# Reshaping a nanobody against a Mycobacteroides abscessus membrane protein

The target is a conserved membrane family protein from Mycobacteroides abscessus, possibly just one domain of it: MSPKGAPKLPSFAPKHVVYMVFGESAGTGTLTYLDVDSRPHRVDFTTLPWTHEEVTTRTSMLANLMAQSTGDELGCRIIVNGEVRDEQVQSREQGSVACKVKSA

The starting design is a 118-residue nanobody: QVQLQESGGGLVQPGGSLRLSCIASGRTDGLIMLGWFRQVPGKERTFVSGILVSFDTTYYVNSVKGRFTISRDRAKNTVYLQMNSLKPEDTAVYYCAAQQRGQDFSYWGQGTQVTVSS

Predicted complex (target, then binder):
């Protein structure tokens, strides 16, 4: 067993949940994401990629990202601490995508 | 309140290489992504490559995958774009760009010209 003379380890490490919406021919659109408190936020975008980071010390959060665009190439991705946990791509004109990580 | 300054553009033959640099200064603590866009006259700027500030995860458009590499030096607040196997269609003004959390890319450098021609 290790000695206990060292400072306490932190009780948690920050979790970084990154939302990304991407697409080379997606045009403009709108997206909705959930923040760390599960509150929805709506964003209109004209340039992709769009990237947003939520930082939390909780053990988990519900990560949800939905997007819709005027073009024909649209994707979403949720990255947790640098690891891609969900990714969806849609090629339909005026299509939509949804990404979710239940316990990010 | 972020200033971006690109360098490294120039004239190169097809198949050649260039390395672009972008120094970021000012209040950089709210940035989520650094990246490169390019613009051909008469067309909109288009995304080329980006790097996430938190974990250095990288992204590329398909037309440059395998040829371009984005990287950064955190100590120097500098992002790089190594461009190899350059083609005439890579000719453009390249802009360094920065994105704050929850926003579109809103900080831009002045651009550096890359010309690939025989």
């Amino acid at each position: 067993m290790s000695p206990k003379g060292a400072p306490k380890l932190p009780s948690f490490a920050p979790k970084h949940v990154v939302y990304m919406v991407f697409g080379e021919s997606a045009g403009t659109g709108t997206l909705t994401y959930l923040d760390v408190d599960s509150r929805p936020h709506r964003v209109d975008f004209t340039t992709l990629p769009w990237t947003h980071e939520e930082v939390t010390t909780r053990t988990s959060m519900l990560a949800n990202l939905m997007a819709q665009s005027t073009g024909d190439e649209l994707g979403c991705r949720i990255i947790v601490n640098g690891e891609v946990r969900d990714e969806q791509v849609q090629s339909r004109e005026q299509g939509s995508v949804a990404c979710k990580v239940k316990s990010a | 309140q972020v200033q971006l300054q690109e360098s490294g553009g120039g004239l190169v033959q097809p198949g050649g290489s260039l390395r672009l640099s972008c120094i970021a200064s000012g209040r950089t603590d709210g940035l989520i992504m650094l990246g490169w866009f390019r613009q051909v006259p008469g067309k909109e700027r288009t995304f080329v490559s980006g790097i996430l500030v938190s974990f250095d995860t990288t992204y590329y458009v398909n037309s440059v995958k395998g040829r371009f590499t984005i990287s950064r030096d955190r100590a120097k607040n500098t992002v790089y774009l190594q461009m190899n196997s350059l083609k005439p269609e890579d000719t453009a003004v390249y802009y360094c760009a920065a994105q704050q959390r929850g926003q579109d890319f809103s900080y831009w450098g002045q651009g550096t010209q890359v010309t690939v021609s025989s």

Each chain is numbered sequentially, without an antibody numbering scheme. All structures and binding effects here are computed, not measured.

The nanobody's CDR2 lies across the target's strands. Its L52 rests on target V18, S54 hydrogen-bonds to target E53, F55 meets target H16, N81 and G82, and Y59 covers target M20, R77 and I79. Nearby, framework V61 and N62 reach target E24. CDR1's I32 sits against target T51, H52 and E53, while framework F47 and CDR3's F105 flank target P49.

Each step mutates the reference, the best design so far, which is replaced only when a variant improves on it. Mutated residues always belong to the nanobody.

1. D104->Q and F105->H alter CDR3, where D104 grazes target W50 and F105 leans on target P49. My read is a large predicted loss in affinity. No reliable binding pose emerges, so contacts cannot explain it. Losing either the acid or the nonpolar ring could be responsible.

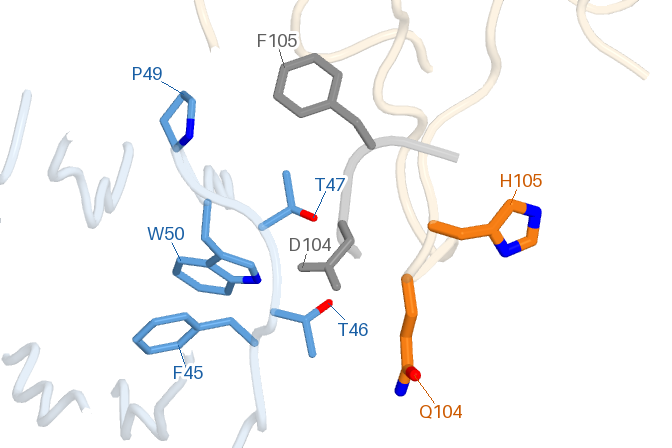
F105->H and D104->Q, laid onto the earlier design's pose near target T47, P49 and W50, with old side chains gray, new ones orange and target residues blue. Each close-up shows one of several predicted models, with close polar atoms joined by dashes; the text follows the consensus of the predictions, so the two can differ.

2. T57->Y enlarges a CDR2 residue that only brushes target G82. This variant's predicted binding is much stronger, and it becomes the reference. The tyrosine hydrogen-bonds to target R77 and lies against R77, I79 and V84, while nanobody Y59 gains target F22 and P49. A long ring with a polar tip probably suits this mix of hydrophobic surface and charge.

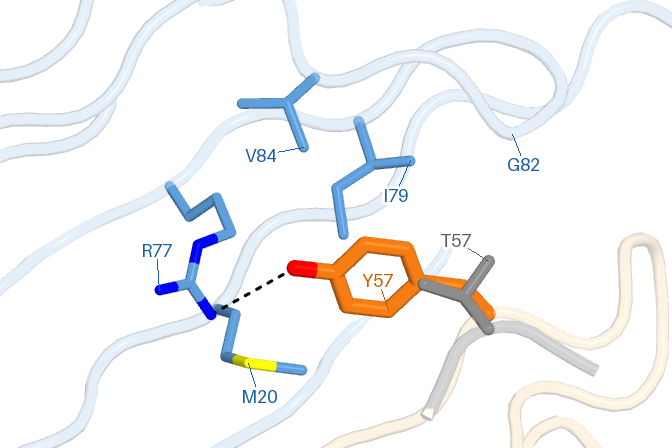
T57->Y beside target R77, I79 and V84.

3. F55->V and Y59->E replace two CDR2 rings, the first touching target H16, N81 and G82, the second target M20, F22 and P49. The prediction is no real gain or loss, so the reference stays. Valine keeps the same partners. Glutamate retains target M20 and forms a salt bridge with R77, which may offset the lost ring contacts.

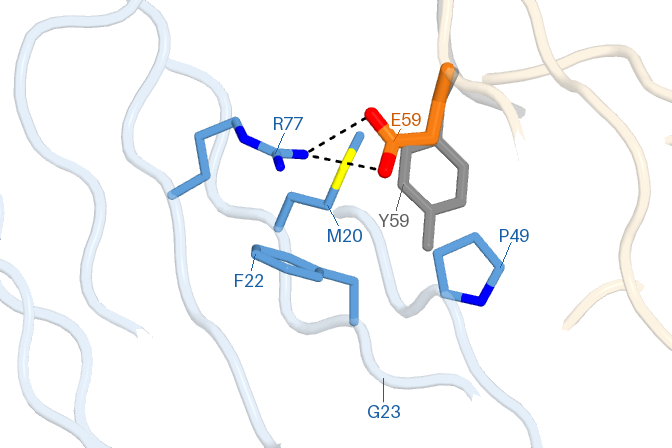
Y59->E near target M20, F22, P49 and R77.

4. L52->H, F55->H, Y57->L and Y59->W rework the CDR2 face that covers target V18, H16, R77, I79 and M20. Together they produce a large loss in predicted binding. The variant has no dependable pose, and no single mutation can be blamed.

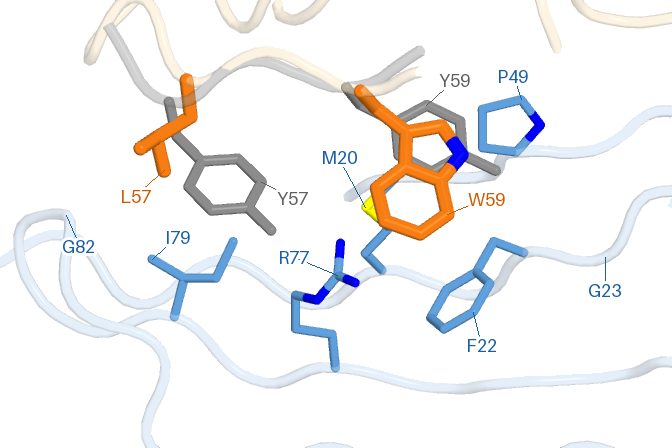
Y59->W and Y57->L near target M20, F22, R77 and I79.

5. F55->G removes the ring beside target H16, N81 and G82, and R101->K changes CDR3's salt-bridge partner for target E53. I read the prediction as a loss in affinity. Glycine merely skims target G82, lysine makes no salt bridge, and nanobody Q99 loses its hydrogen bond to the target T51 backbone. Either mutation could account for the decline.

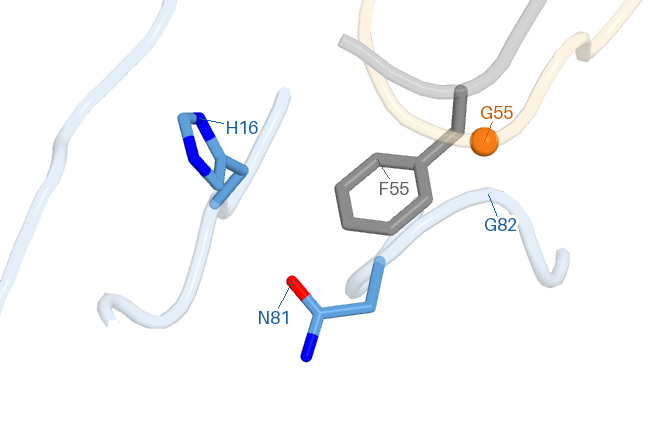
F55->G beside target H16, N81 and G82.

6. S54->T, F55->M, Y57->F and G102->D come together. S54 hydrogen-bonds to target H16 and E53, F55 meets target H16, N81 and G82, Y57 bonds to target R77, and CDR3's G102 has no steady partner. Modelled binding is much weaker than the reference's. Methionine reaches more of the target and aspartate bonds to target H52, but the hydrogen bonds to target H16, R77 and the T51 backbone disappear. Those losses may outweigh the additions.

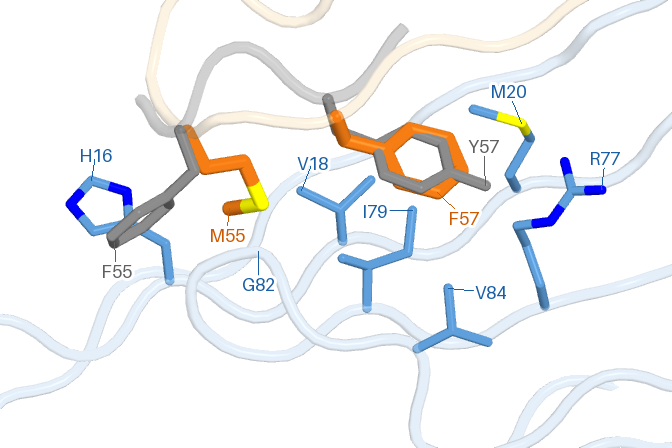
Y57->F and F55->M over target H16, V18, R77 and I79.

7. L34->I and L52->I swap leucines for their isomer. L34 in CDR1 has no steady target contact, and L52 touches target V18. This pair is a keeper, predicted to bind better, and becomes the reference. Both positions keep their roles, but nanobody F55 now also reaches target V18 and I79. Branching nearer the backbone may settle CDR2, though neither swap is tested alone.

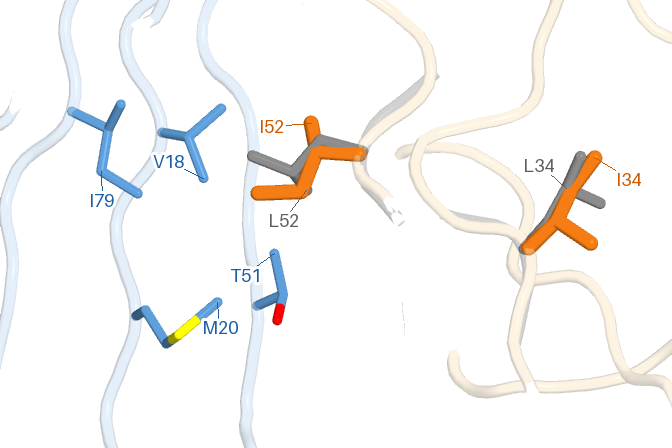
L52->I and L34->I, with target V18, M20, T51 and I79.

8. F55->N puts a small amide where the ring spans target H16, V18, I79, N81 and G82. It causes a large drop in computed binding. Asparagine keeps only target G82, and nanobody S54 and Q99 lose hydrogen bonds to target H16 and T51. A polar group is probably a poor cover for this partly hydrophobic patch.

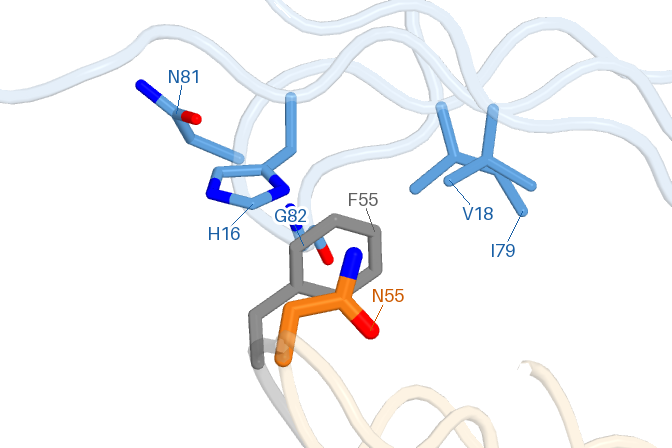
F55->N near target H16, V18, I79, N81 and G82.

9. F55->R offers that same patch a long, charged side chain. My read here is a predicted loss in affinity. Arginine touches only target N81, and nanobody S54 and N62 lose hydrogen bonds to target H16 and E24. Length apparently cannot substitute for nonpolar contact.

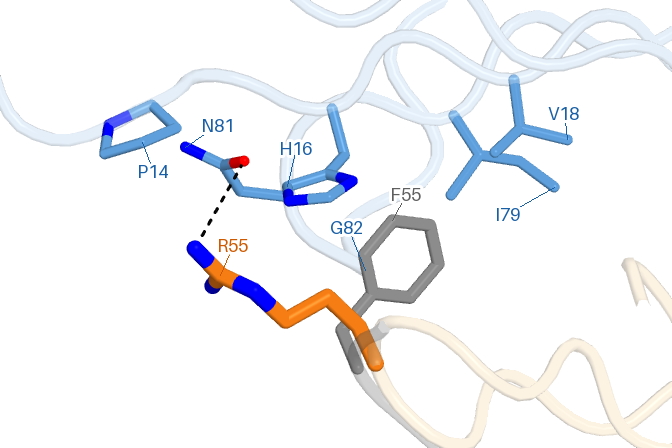
F55->R near target H16, V18, I79 and N81.

10. Y59->W enlarges the ring lying on target M20, F22 and P49. Binding is predicted to be far weaker than the reference's. Tryptophan keeps target M20 and P49 but loses F22, and nanobody N62 lets go of target E24. The bulkier ring may push the neighboring framework out of place.

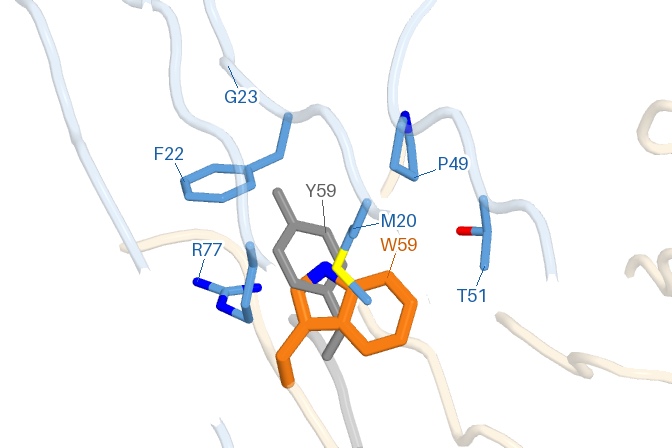
Y59->W among target M20, F22, P49 and R77.

11. S54->A removes the hydroxyl that bonds to target H16 and E53. Predicted binding neither gains nor loses, and serine stays. Alanine still touches target H16 but makes neither bond. These bonds seem to add little, perhaps because water serves those polar groups equally well.

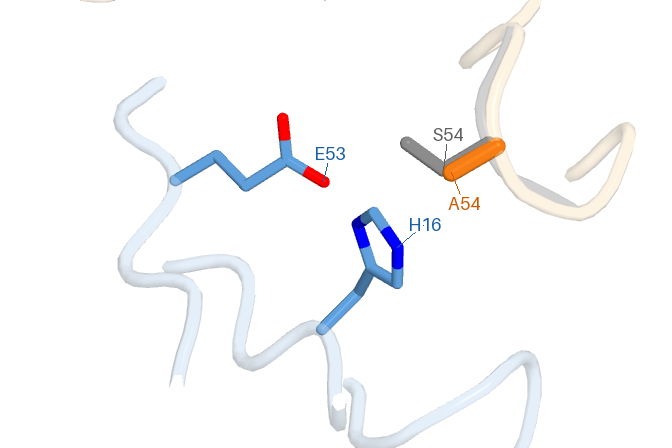
S54->A beside target H16 and E53.

12. I32->G strips away the CDR1 side chain resting on target T51, H52 and E53. It produces a gain in predicted binding and becomes the reference. Glycine hardly reaches target T51, but nanobody Q99 gains a hydrogen bond to that residue, M33 meets target P49, and Y59 meets target R77. Meanwhile, S54 loses target H16, and Y57 lies less closely against target R77. Removing bulk may let the surrounding loops sit better.

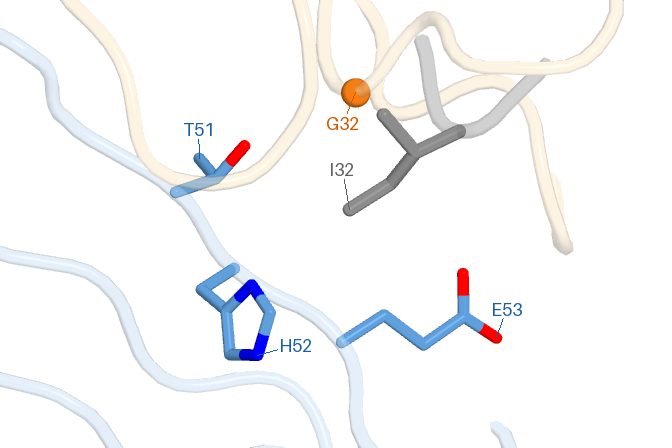
I32->G beside target T51, H52 and E53.

13. D29->S changes a CDR1 residue with no steady contact, alongside R101->S, Q103->G and F105->W in CDR3. R101 forms a salt bridge with target E53, Q103 grazes target W50 and T51, and F105 touches target P49 and bonds through its backbone to target T47. I read this as a predicted gain in affinity, and all four carry forward. Serine 101 bonds to target H52 and the E53 backbone, and nanobody G102 adds a backbone bond to H52. Tryptophan covers target T47 and P49 and bonds to the P49 backbone, although nanobody D104 loses target F45 and T46. CDR3 plausibly fits the strand more closely, but the credit cannot be divided.

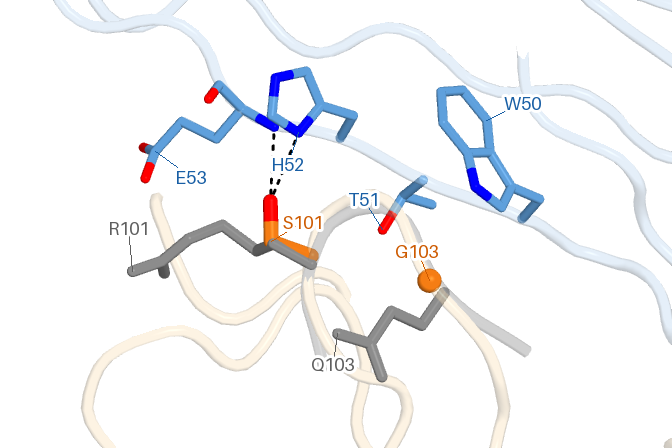
R101->S and Q103->G along target W50, T51, H52 and E53.

14. M33->W, S54->T, Y57->T and G103->A span all three CDRs. M33 touches target P49, S54 bonds to target E53, Y57 engages target R77, I79 and V84, and G103 skims target W50 and T51. Computed binding is weaker than the reference's. The new residues at 33, 54 and 103 gain contacts, but threonine 57 has no steady partner and nanobody I52 loses target V18 and T51. Given step 2, losing the tyrosine is a likely contributor.

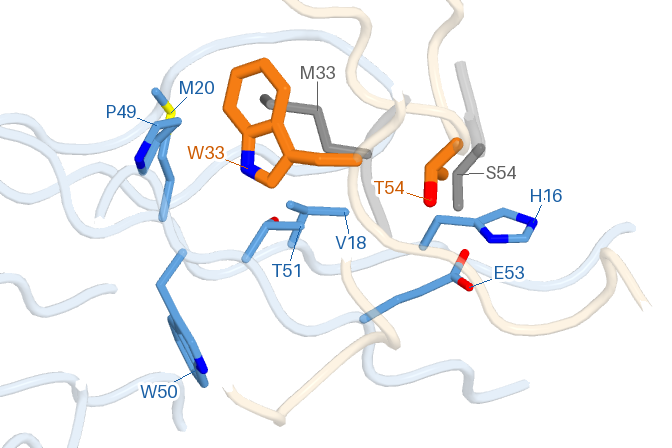
M33->W and S54->T near target V18, M20, P49 and E53.

15. Y59->R replaces the ring on target M20, F22, P49 and R77. G102->M adds a side chain where the nanobody backbone bonds to target W50, T51 and H52. This pair is dropped, with far worse predicted binding. Arginine brings positive charge close to target R77, and methionine touches target Y33 and H52 but gives up the backbone bonds. Repulsion and disrupted strand pairing are both plausible causes.

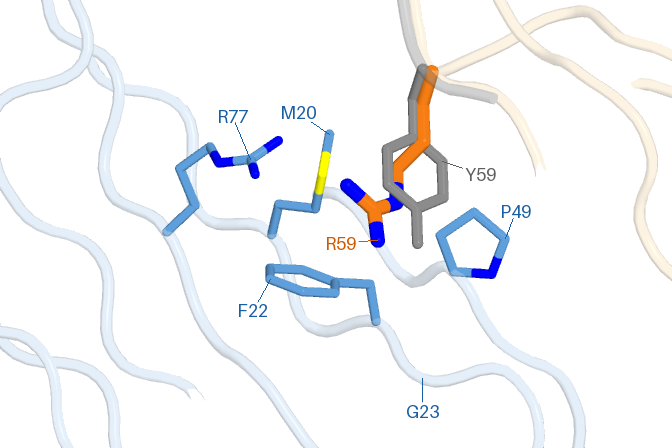
Y59->R near target M20, F22, P49 and R77.

16. F55->V, now alone, shrinks the side chain on target H16, V18, I79, N81 and G82. It produces no net change in predicted binding, so phenylalanine stays. Valine keeps every partner except I79. Beside steps 8 and 9, this suggests that nonpolar character matters more here than an aromatic ring.

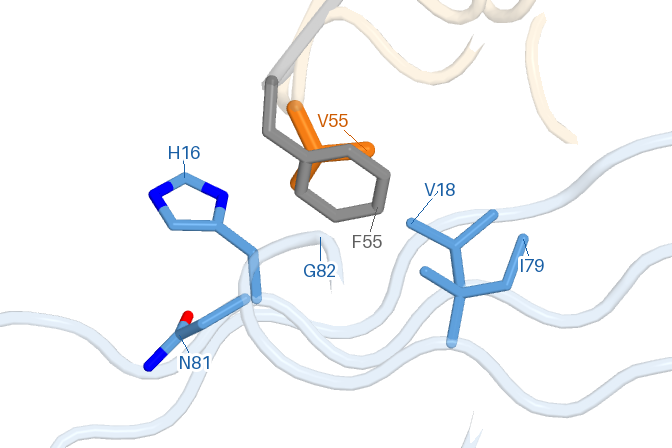
F55->V against target H16, V18, I79, N81 and G82.

The best design overall comes from step 13 and carries D29->S, I32->G, L34->I, L52->I, T57->Y, R101->S, Q103->G and F105->W. It has a confidently modelled interface and is predicted to bind far better than the start.

Its sequence is: QVQLQESGGGLVQPGGSLRLSCIASGRTSGLGMIGWFRQVPGKERTFVSGIIVSFDYTYYVNSVKGRFTISRDRAKNTVYLQMNSLKPEDTAVYYCAAQQSGGDWSYWGQGTQVTVSS

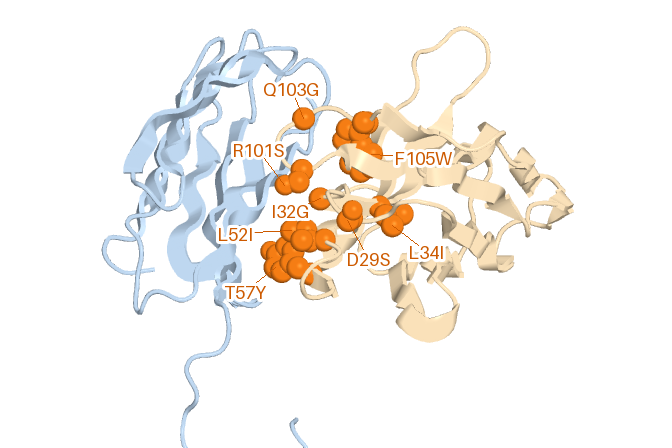
The whole final complex, with the target pale blue, the nanobody pale orange and the side chains that differ from the start as orange spheres.

The predictions favor a nanobody whose CDR2 covers the target's hydrophobic strand faces. Position 57 does best with tyrosine, reaching target I79 and V84 and bonding to R77. Position 55 wants a nonpolar side chain, phenylalanine or valine, by target H16 and V18, with an aliphatic residue beside it at 52. Tyrosine suits 59, over target M20, F22 and P49, and glutamate appears tolerable there. The hydroxyl at 54 seems optional.

Along target W50 to E53, the predictions favor little bulk: glycine at nanobody 32 and, on evidence from combined mutations, serine at 101 and glycines at 102 and 103, in a loop that hydrogen-bonds to the strand. In that setting, tryptophan at 105 covers target T47 and P49. The predictions argue against asparagine or arginine at 55 and tryptophan at 59 and, less certainly, against positive charge beside target R77 or a side chain at 102.